Engineer: The target is the KH type-2 domain of GTPase Era from Fusobacterium nucleatum subsp. nucleatum: TRDEIPHSVAIEIINVERKEGKKDKFDINIYVERDSQKGIIIGKDGKMLKEIGVEARKEIEELLGEKIYLGLWVKVKD

The starting antibody Fv, numbered sequentially along each chain, is: VH: EVKLVESGGGLVKPGGSLKLSCAASGFTFSDHFMSWVRQSPEKRLEWVAEVSTDGKEKYYPDTVTGRFTISRDNAKNILYLEMSSLRSEDTAMYYCTRVSGLDGSVGLFSYWGQGTLVTVSA VL: DILLTQSPASLSASVGETVTITCRASENIKDRLAWYQQKQGKSPQLLVYNANKLAEGVPSRFSGSGSDTQFSLKINTLQPEDFGTYYCQHDFIFFATFGGGTKLEIK

Backbone model:
Amino acid sequence: TRDEIPHSVAIEIINVERKEGKKDKFDINIYVERDSQKGIIIGKDGKMLKEIGVEARKEIEELLGEKIYLGLWVKVKD
Amino acid sequence: EVKLVESGGGLVKPGGSLKLSCAASGFTFSDHFMSWVRQSPEKRLEWVAEVSTDGKEKYYPDTVTGRFTISRDNAKNILYLEMSSLRSEDTAMYYCTRVSGLDGSVGLFSYWGQGTLVTVSA
Amino acid sequence: DILLTQSPASLSASVGETVTITCRASENIKDRLAWYQQKQGKSPQLLVYNANKLAEGVPSRFSGSGSDTQFSLKINTLQPEDFGTYYCQHDFIFFATFGGGTKLEIK
């Protein structure tokens, strides 16, 4: 999600694993420009990042029509 | 000082039902996802339920889906687990946990109660 | 599903020794592995998160390492209070699984 986030945030899907009869596994990087932005995206005790994960998982599952595993990493761009 | 105190465990017959409670204090309860983790007599740990801050999103593994319901009362700072259609394999110590995030990992269990014992036996 | 296999299932060691416990994941889980310590009669406590970062208040004699599928917890200079059972854990958003545990007995 990016509704409340500066234009400096980028999303990269690192890996999608598909296996017959198994949930798809999505590994996603969220890139920010500076360490201070990393703290904003994660939020206190990870609350913001977890809420972002909730919305992302819902949107992906609705698009695919199936349940998924979702992993998120917040990284600073070089 | 985060404090989590579980109650409501006991002995039930297979097919029975039980409702666990967890009283929370020392933090702003409504700001945190909460979870239940159980430990079998064989000492295996299993996550069994998680609920979002407002109580609207609920998550379960396949082992308990359809039989367990997690809920919360943010006005009273209480987390609940309703268990139905209980089986002997549900015998375990049930721990209330606060889900924590550290450095981008958001599925950590940093705070645990003392647990409440559920025994399912004929 | 992702399985975590811990080894050994149990071990005995003397105070002052250094021990290493391992956790193997059935799939690549990158750095999303945590370690918990459970002393007898107590609830688990977080020791390590993100494979190699110590939780607050954890003594520096504990260290985690590894990535992807192979992870280790090392305890240097064992103390009497270190006995108990150690669990590895990984998570995705709203999904967590634990290893089977490693029981550490001091003596």
């Amino acid at each position: 999600t990016r509704d409340e986030i500066p234009h400096s945030v980028a999303i990269e899907i690192i890996n999608v694993e598909r296996k017959e009869g198994k949930k798809d596994k999505f590994d996603i990087n969220i890139y920010v420009e500076r360490d201070s932005q990393k703290g904003i995206i994660i939020g206190k005790d990870g609350k913001m990042l977890k809420e972002i994960g909730v919305e992302a998982r819902k949107e992906i599952e609705e698009l695919l029509g199936e349940k998924i595993y979702l992993g998120l990493w917040v990284k600073v761009k070089d | 000082e985060v404090k989590l105190v579980e109650s409501g465990g006991g002995l039930v017959k297979p097919g029975g039902s039980l409702k666990l409670s967890c009283a929370a204090s020392g933090f702003t309860f409504s700001d945190h996802f909460m979870s239940w983790v159980r430990q079998s007599p064989e000492k295996r740990l299993e996550w069994v339920a998680e609920v979002s801050t407002d109580g609207k999103e609920k998550y379960y593994p396949d082992t308990v889906t359809g039989r367990f319901t997690i809920s919360r009362d943010n006005a009273k700072n209480i987390l609940y687990l309703e268990m139905s259609s209980l089986r002997s394999e549900d015998t375990a110590m049930y721990y209330c946990t606060r889900v924590s995030g550290l450095d981008g990992s958001v599925g950590l269990f940093s705070y645990w109660g003392q647990g409440t014992l559920v025994t399912v036996s004929a | 599903d992702i399985l975590l296999t811990q080894s050994p299932a149990s071990l005995s060691a003397s105070v002052g020794e250094t021990v290493t416990i391992t956790c193997r994941a059935s799939e690549n889980i990158k750095d999303r592995l945590a370690w918990y310590q459970q002393k007898q009669g107590k609830s688990p406590q977080l020791l390590v998160y993100n494979a190699n970062k110590l939780a607050e208040g954890v003594p520096s004699r504990f260290s985690g390492s590894g990535s992807d599928t192979q992870f280790s917890l090392k305890i240097n200079t064992l103390q009497p209070e270190d006995f108990g059972t150690y669990y590895c854990q990984h998570d995705f958003i709203f999904f967590a699984t634990f290893g089977g545990g490693t029981k550490l007995e001091i003596k």

Analyst: Every structure and binding outcome here comes from computation, not measurement.

Engineer: The first mutant is VL E27R. What does the glutamate touch, and how does arginine compare?

Analyst: E27, in CDR-L1, forms a salt bridge with target K19 but lies near the like charge of E17. Predicted binding is improved, and this becomes the working design. Arginine pairs with E17, packs against it and hydrogen-bonds to the target backbone at E17 and K23. Those gains apparently outweigh its own repulsion from K19.

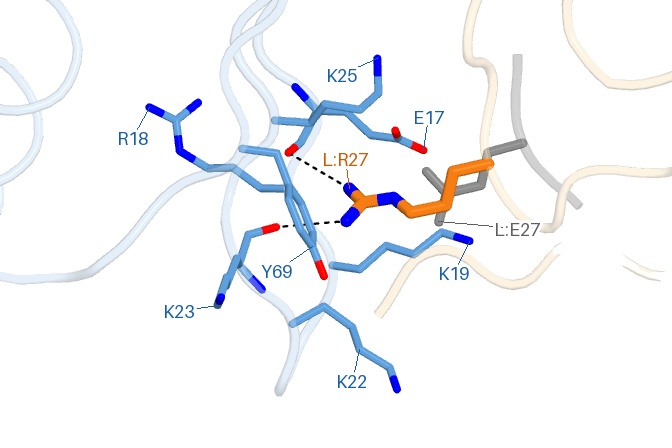
VL E27R near target E17, K19 and K23, with the old side chain gray, the new one orange and target residues blue. Only one of the repeated predictions is pictured each time, with dashes for its possible hydrogen bonds; the description keeps to bonds found in a majority of the models.

Engineer: What about VH Y59W, in CDR-H2?

Analyst: The tyrosine only grazes target V54 and R57. Predicted binding is essentially unchanged, so Y59 stays. Tryptophan does rest against V54, but that contact seems to add little.

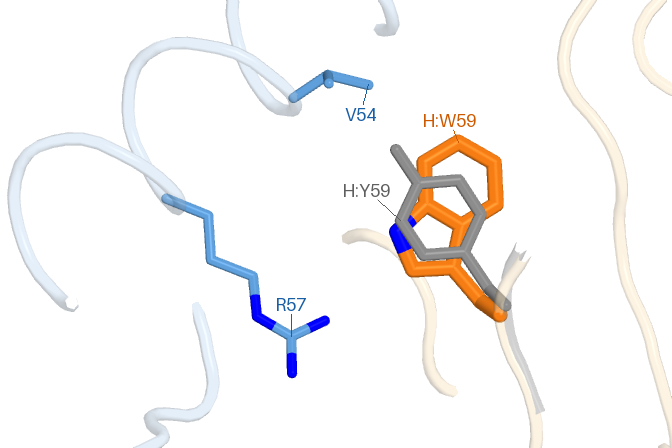
VH Y59W beside target V54 and R57.

Engineer: And VH E50Q, in the same loop?

Analyst: E50 makes a salt bridge with the target's K50. Predicted affinity decreases. Glutamine has a similar shape but hardly reaches the lysine, which suggests that the negative charge is what matters.

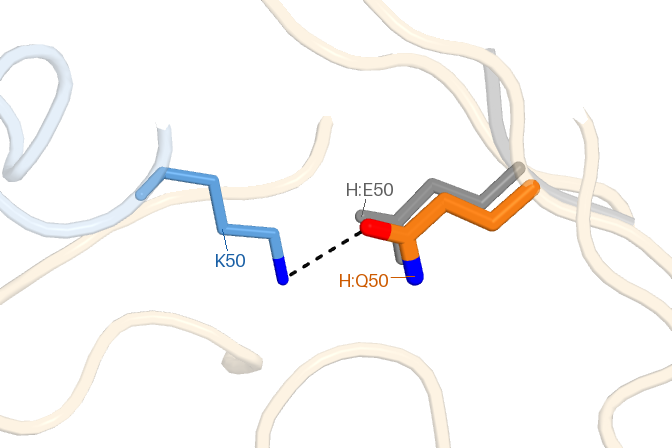
VH E50Q opposite target K50.

Engineer: How does VL F92I fare?

Analyst: This CDR-L3 phenylalanine lies across target K25, Y69, L70, G71 and W73. The mutant is expected to bind about as well, and F92 is retained. Isoleucine keeps only Y69, while VL I2 picks up contacts with K25 and the Y69 backbone, perhaps compensating.

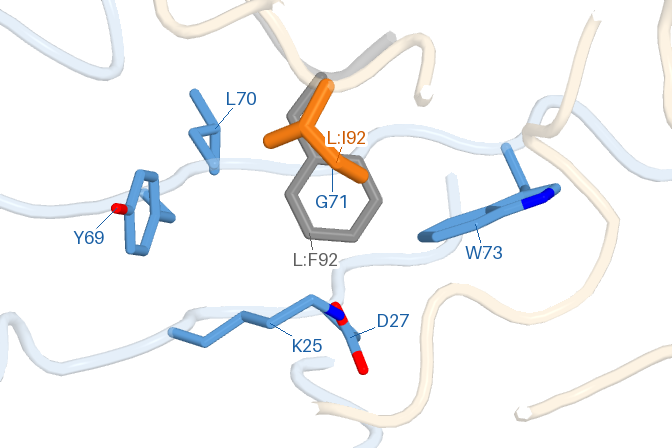
VL F92I among target K25, Y69, L70, G71 and W73.

Engineer: What happens with VL D31P?

Analyst: The aspartate, in CDR-L1, hydrogen-bonds to target W73. The modelled interface deteriorates sharply. Proline makes no lasting contact, and VL I2, R27 and K30 each lose one. Besides removing the hydrogen bond, its rigid ring may distort the loop.

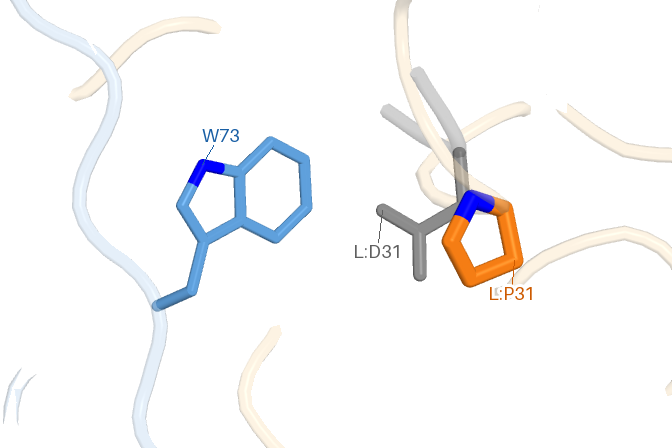
VL D31P next to target W73.

Engineer: Next is VH G104L, in CDR-H3.

Analyst: The glycine sits at the edge of contact with target I42, L49 and L72. This mutant is expected to be a weaker binder. Leucine packs against I42 and V74, but CDR-L1 loses contacts with E17, K25 and D27. Accommodating it may shift the antibody at the expense of VL.

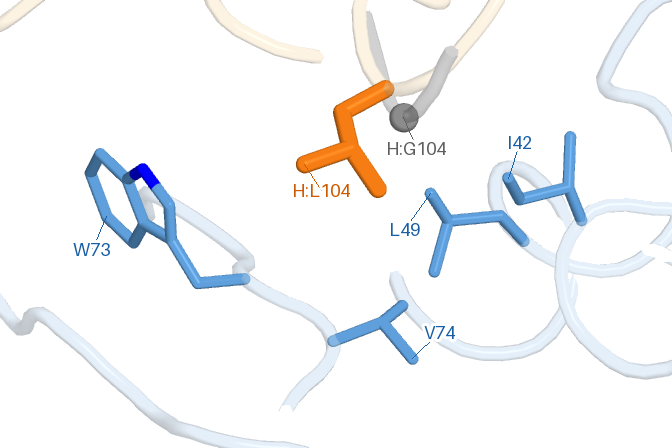
VH G104L near target I42, L49 and V74.

Engineer: What does VL R27K do?

Analyst: The arginine holds target E17 and the backbone of K23. Predicted binding is reduced, so R27 stays. Lysine keeps the K23 hydrogen bond but loses E17 entirely. Positive charge alone seems insufficient without arginine's reach and multiple hydrogen-bond donors.

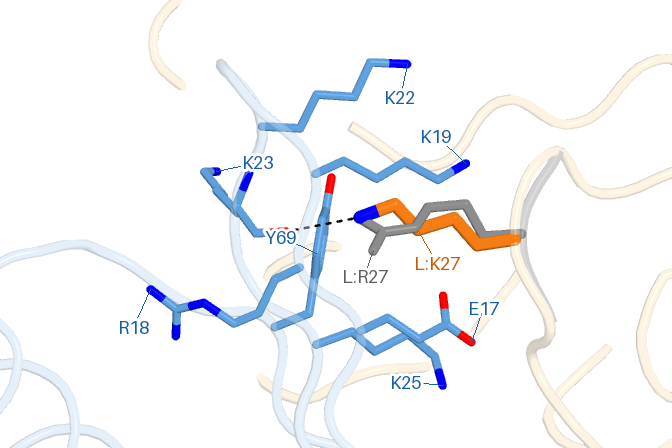
VL R27K with target E17, K19 and K23.

Engineer: And VH G101R?

Analyst: This CDR-H3 glycine uses its backbone to hydrogen-bond with target D45, including D45's own backbone. Predicted affinity decreases steeply. The mutant has no reliable modelled arrangement, so its contacts cannot be read. Possibly such a close approach leaves no room for a large side chain.

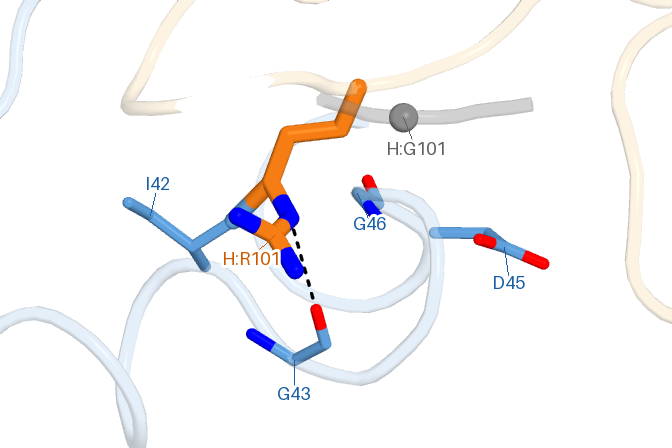
VH G101R by target I42, G43, D45 and G46.

Engineer: Back in CDR-L1, what about VL K30R?

Analyst: In the working design, the lysine leans on target D27 and W73. The modelled interface improves, and the change is carried forward. Arginine keeps both contacts and forms a salt bridge with D27, probably because its broad charged tip meets the carboxylate more readily.

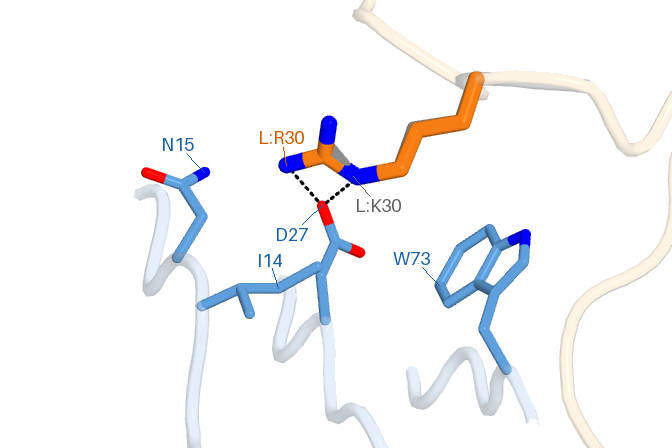
VL K30R against target D27 and W73.

Engineer: Then VL R30G, at the same position?

Analyst: That replaces the side chain spanning D27 and W73. Predicted binding is reduced, and arginine remains. Glycine loses D27 and scarcely meets W73, consistent with this site favoring a long, basic residue.

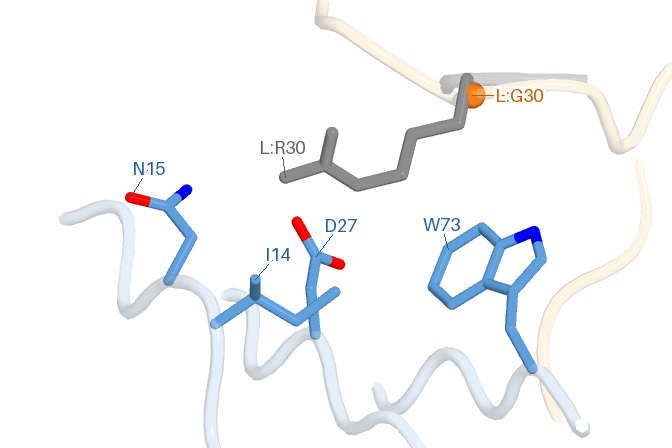
VL R30G facing target D27 and W73.

Engineer: How does VL F94K compare?

Analyst: F94, in CDR-L3, rests on K50 and V54 of a target helix. The lysine version is expected to bind more weakly. It gives up those contacts and lies against R57, where the two positive charges probably repel.

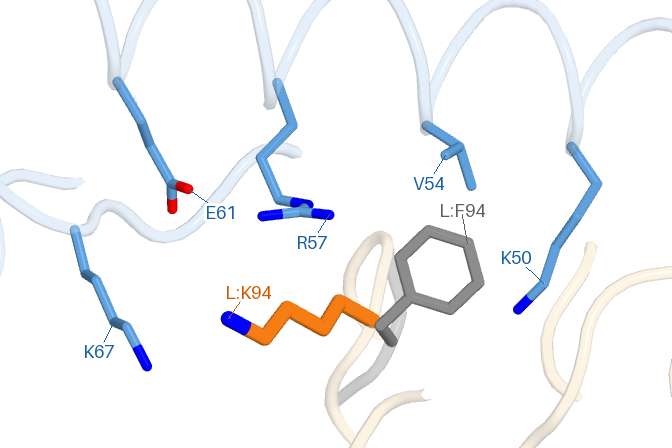
VL F94K near target K50, V54 and R57.

Engineer: What about VH V99E?

Analyst: The valine, in CDR-H3, only brushes target D45 and K50. Predicted affinity decreases. Glutamate gains a salt bridge with K50, so the contacts do not explain the loss. One possibility is the cost of burying another acid when VH E50 already serves that lysine.

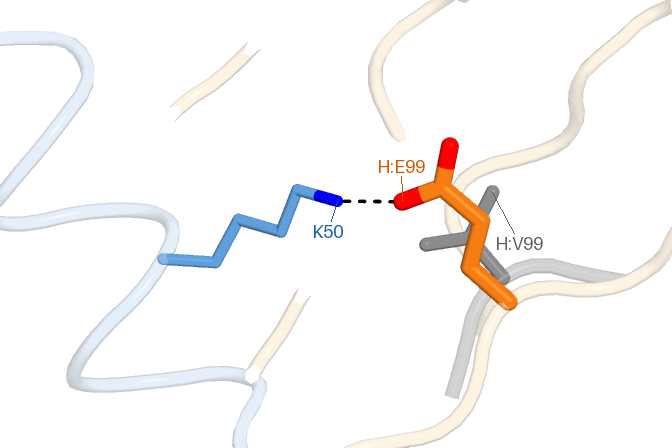
VH V99E beside target K50.

Engineer: And VH G104D?

Analyst: The glycine still makes only marginal contact with target I42, L49 and L72. Predicted binding is improved, and D104 joins the working design. Aspartate packs on I42 and V74, as leucine did, but also hydrogen-bonds to the V74 backbone. That bond may help, even though VL R30 loses its hold on D27 in this model.

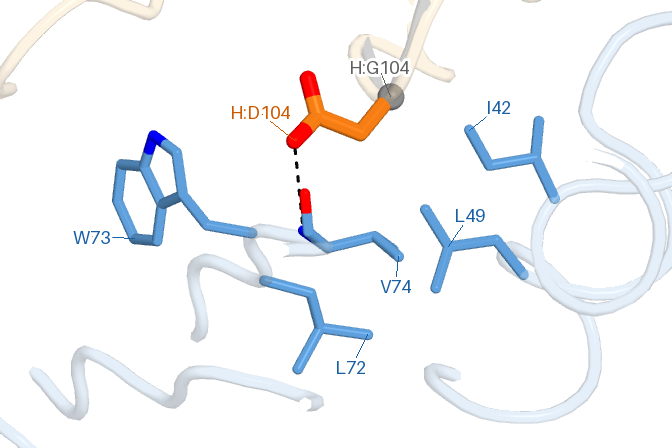
VH G104D near target I42, L72 and V74.

Engineer: What does VH D104Y do from there?

Analyst: It replaces the aspartate that touches I42 and bonds to V74. Predicted binding is about the same, so D104 stays. Tyrosine packs on target W73 instead, and VL R30 regains its salt bridge with D27. Different contacts seem able to balance out, so the V74 hydrogen bond is not indispensable.

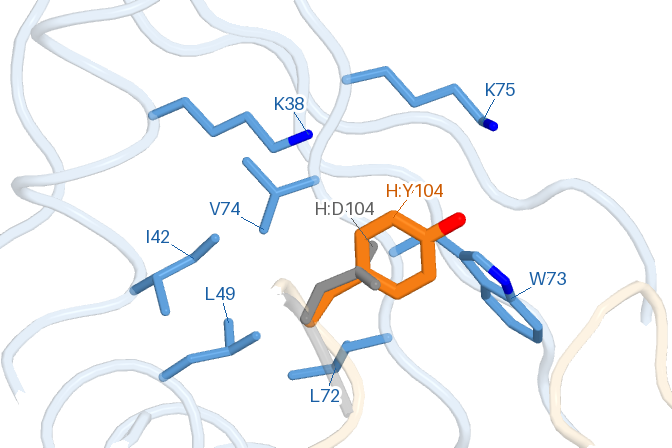
VH D104Y among target I42, W73 and V74.

Engineer: Next is VL R32F.

Analyst: This CDR-L1 arginine lies against target W73 and hydrogen-bonds to the L72 backbone. The mutant is expected to be a much weaker binder. Phenylalanine packs on both residues but cannot donate the hydrogen bond, and nonpolar contact appears to be a poor substitute here.

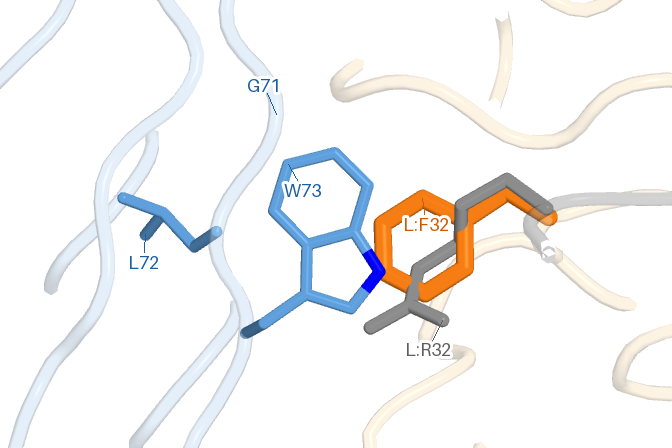
VL R32F alongside target L72 and W73.

Engineer: How about VH D31E, in CDR-H1?

Analyst: In the working design, the aspartate is only just in touch with target K47. Predicted binding is effectively unchanged, and the change is not kept. Glutamate's contact is equally faint, so the extra length seems to offer nothing.

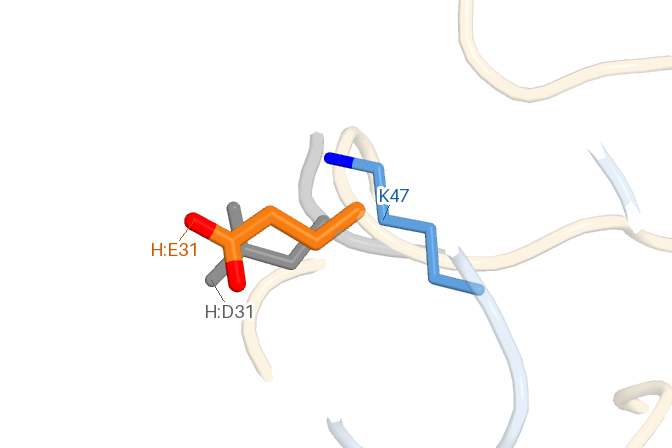
VH D31E near target K47.

Engineer: And VL F94V?

Analyst: The phenylalanine is still on target K50 and V54. Predicted affinity increases, and valine is adopted. It packs against R57, as lysine did, but without the opposing positive charge. A compact, neutral residue may fit better, though the contacts alone do not show why it beats phenylalanine.

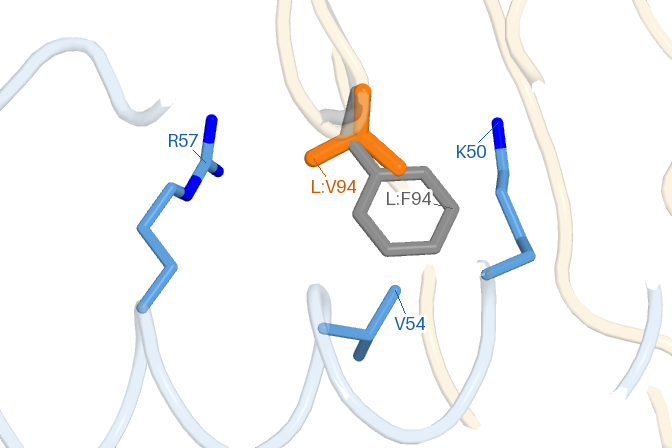
VL F94V by target K50, V54 and R57.

Engineer: Which design comes out best overall?

Analyst: The one combining VL E27R/K30R/F94V with VH G104D. Its modelled interface is confident, and it is predicted to bind far better than the start. Its sequence is: VH: EVKLVESGGGLVKPGGSLKLSCAASGFTFSDHFMSWVRQSPEKRLEWVAEVSTDGKEKYYPDTVTGRFTISRDNAKNILYLEMSSLRSEDTAMYYCTRVSGLDDSVGLFSYWGQGTLVTVSA VL: DILLTQSPASLSASVGETVTITCRASRNIRDRLAWYQQKQGKSPQLLVYNANKLAEGVPSRFSGSGSDTQFSLKINTLQPEDFGTYYCQHDFIVFATFGGGTKLEIK

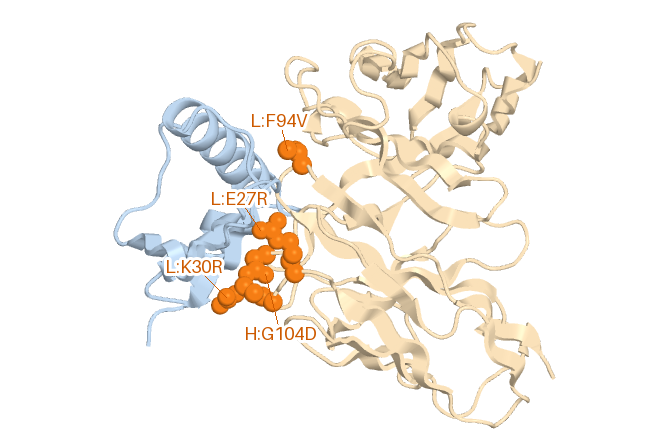
The whole final complex, with the target pale blue, the antibody pale orange and side chains that differ from the start as orange spheres.

Engineer: So what does this target want from a binder?

Analyst: Along its strands, the predictions favor CDR-L1 side chains that both pack and make polar bonds: arginine at VL 27 for target E17, at VL 30 for D27 and W73, and at VL 32 for W73 and the L72 backbone. VL D31 adds a hydrogen bond to W73. In CDR-L3, they favor hydrophobic residues at VL 92, near Y69, and VL 94, where valine does best. VL I93, never varied, bonds to the L70 backbone.

On the helical side, they favor an acid at VH 50 for target K50 and glycine at VH 101 against D45, which also pairs with VH R98. VH 104 does well with aspartate or tyrosine.

They disfavor proline at VL 31, phenylalanine at VL 32, lysine at VL 27 or 94, glycine at VL 30, arginine at VH 101, leucine at VH 104 and glutamate at VH 99. An added contact or salt bridge does not by itself mean stronger predicted binding.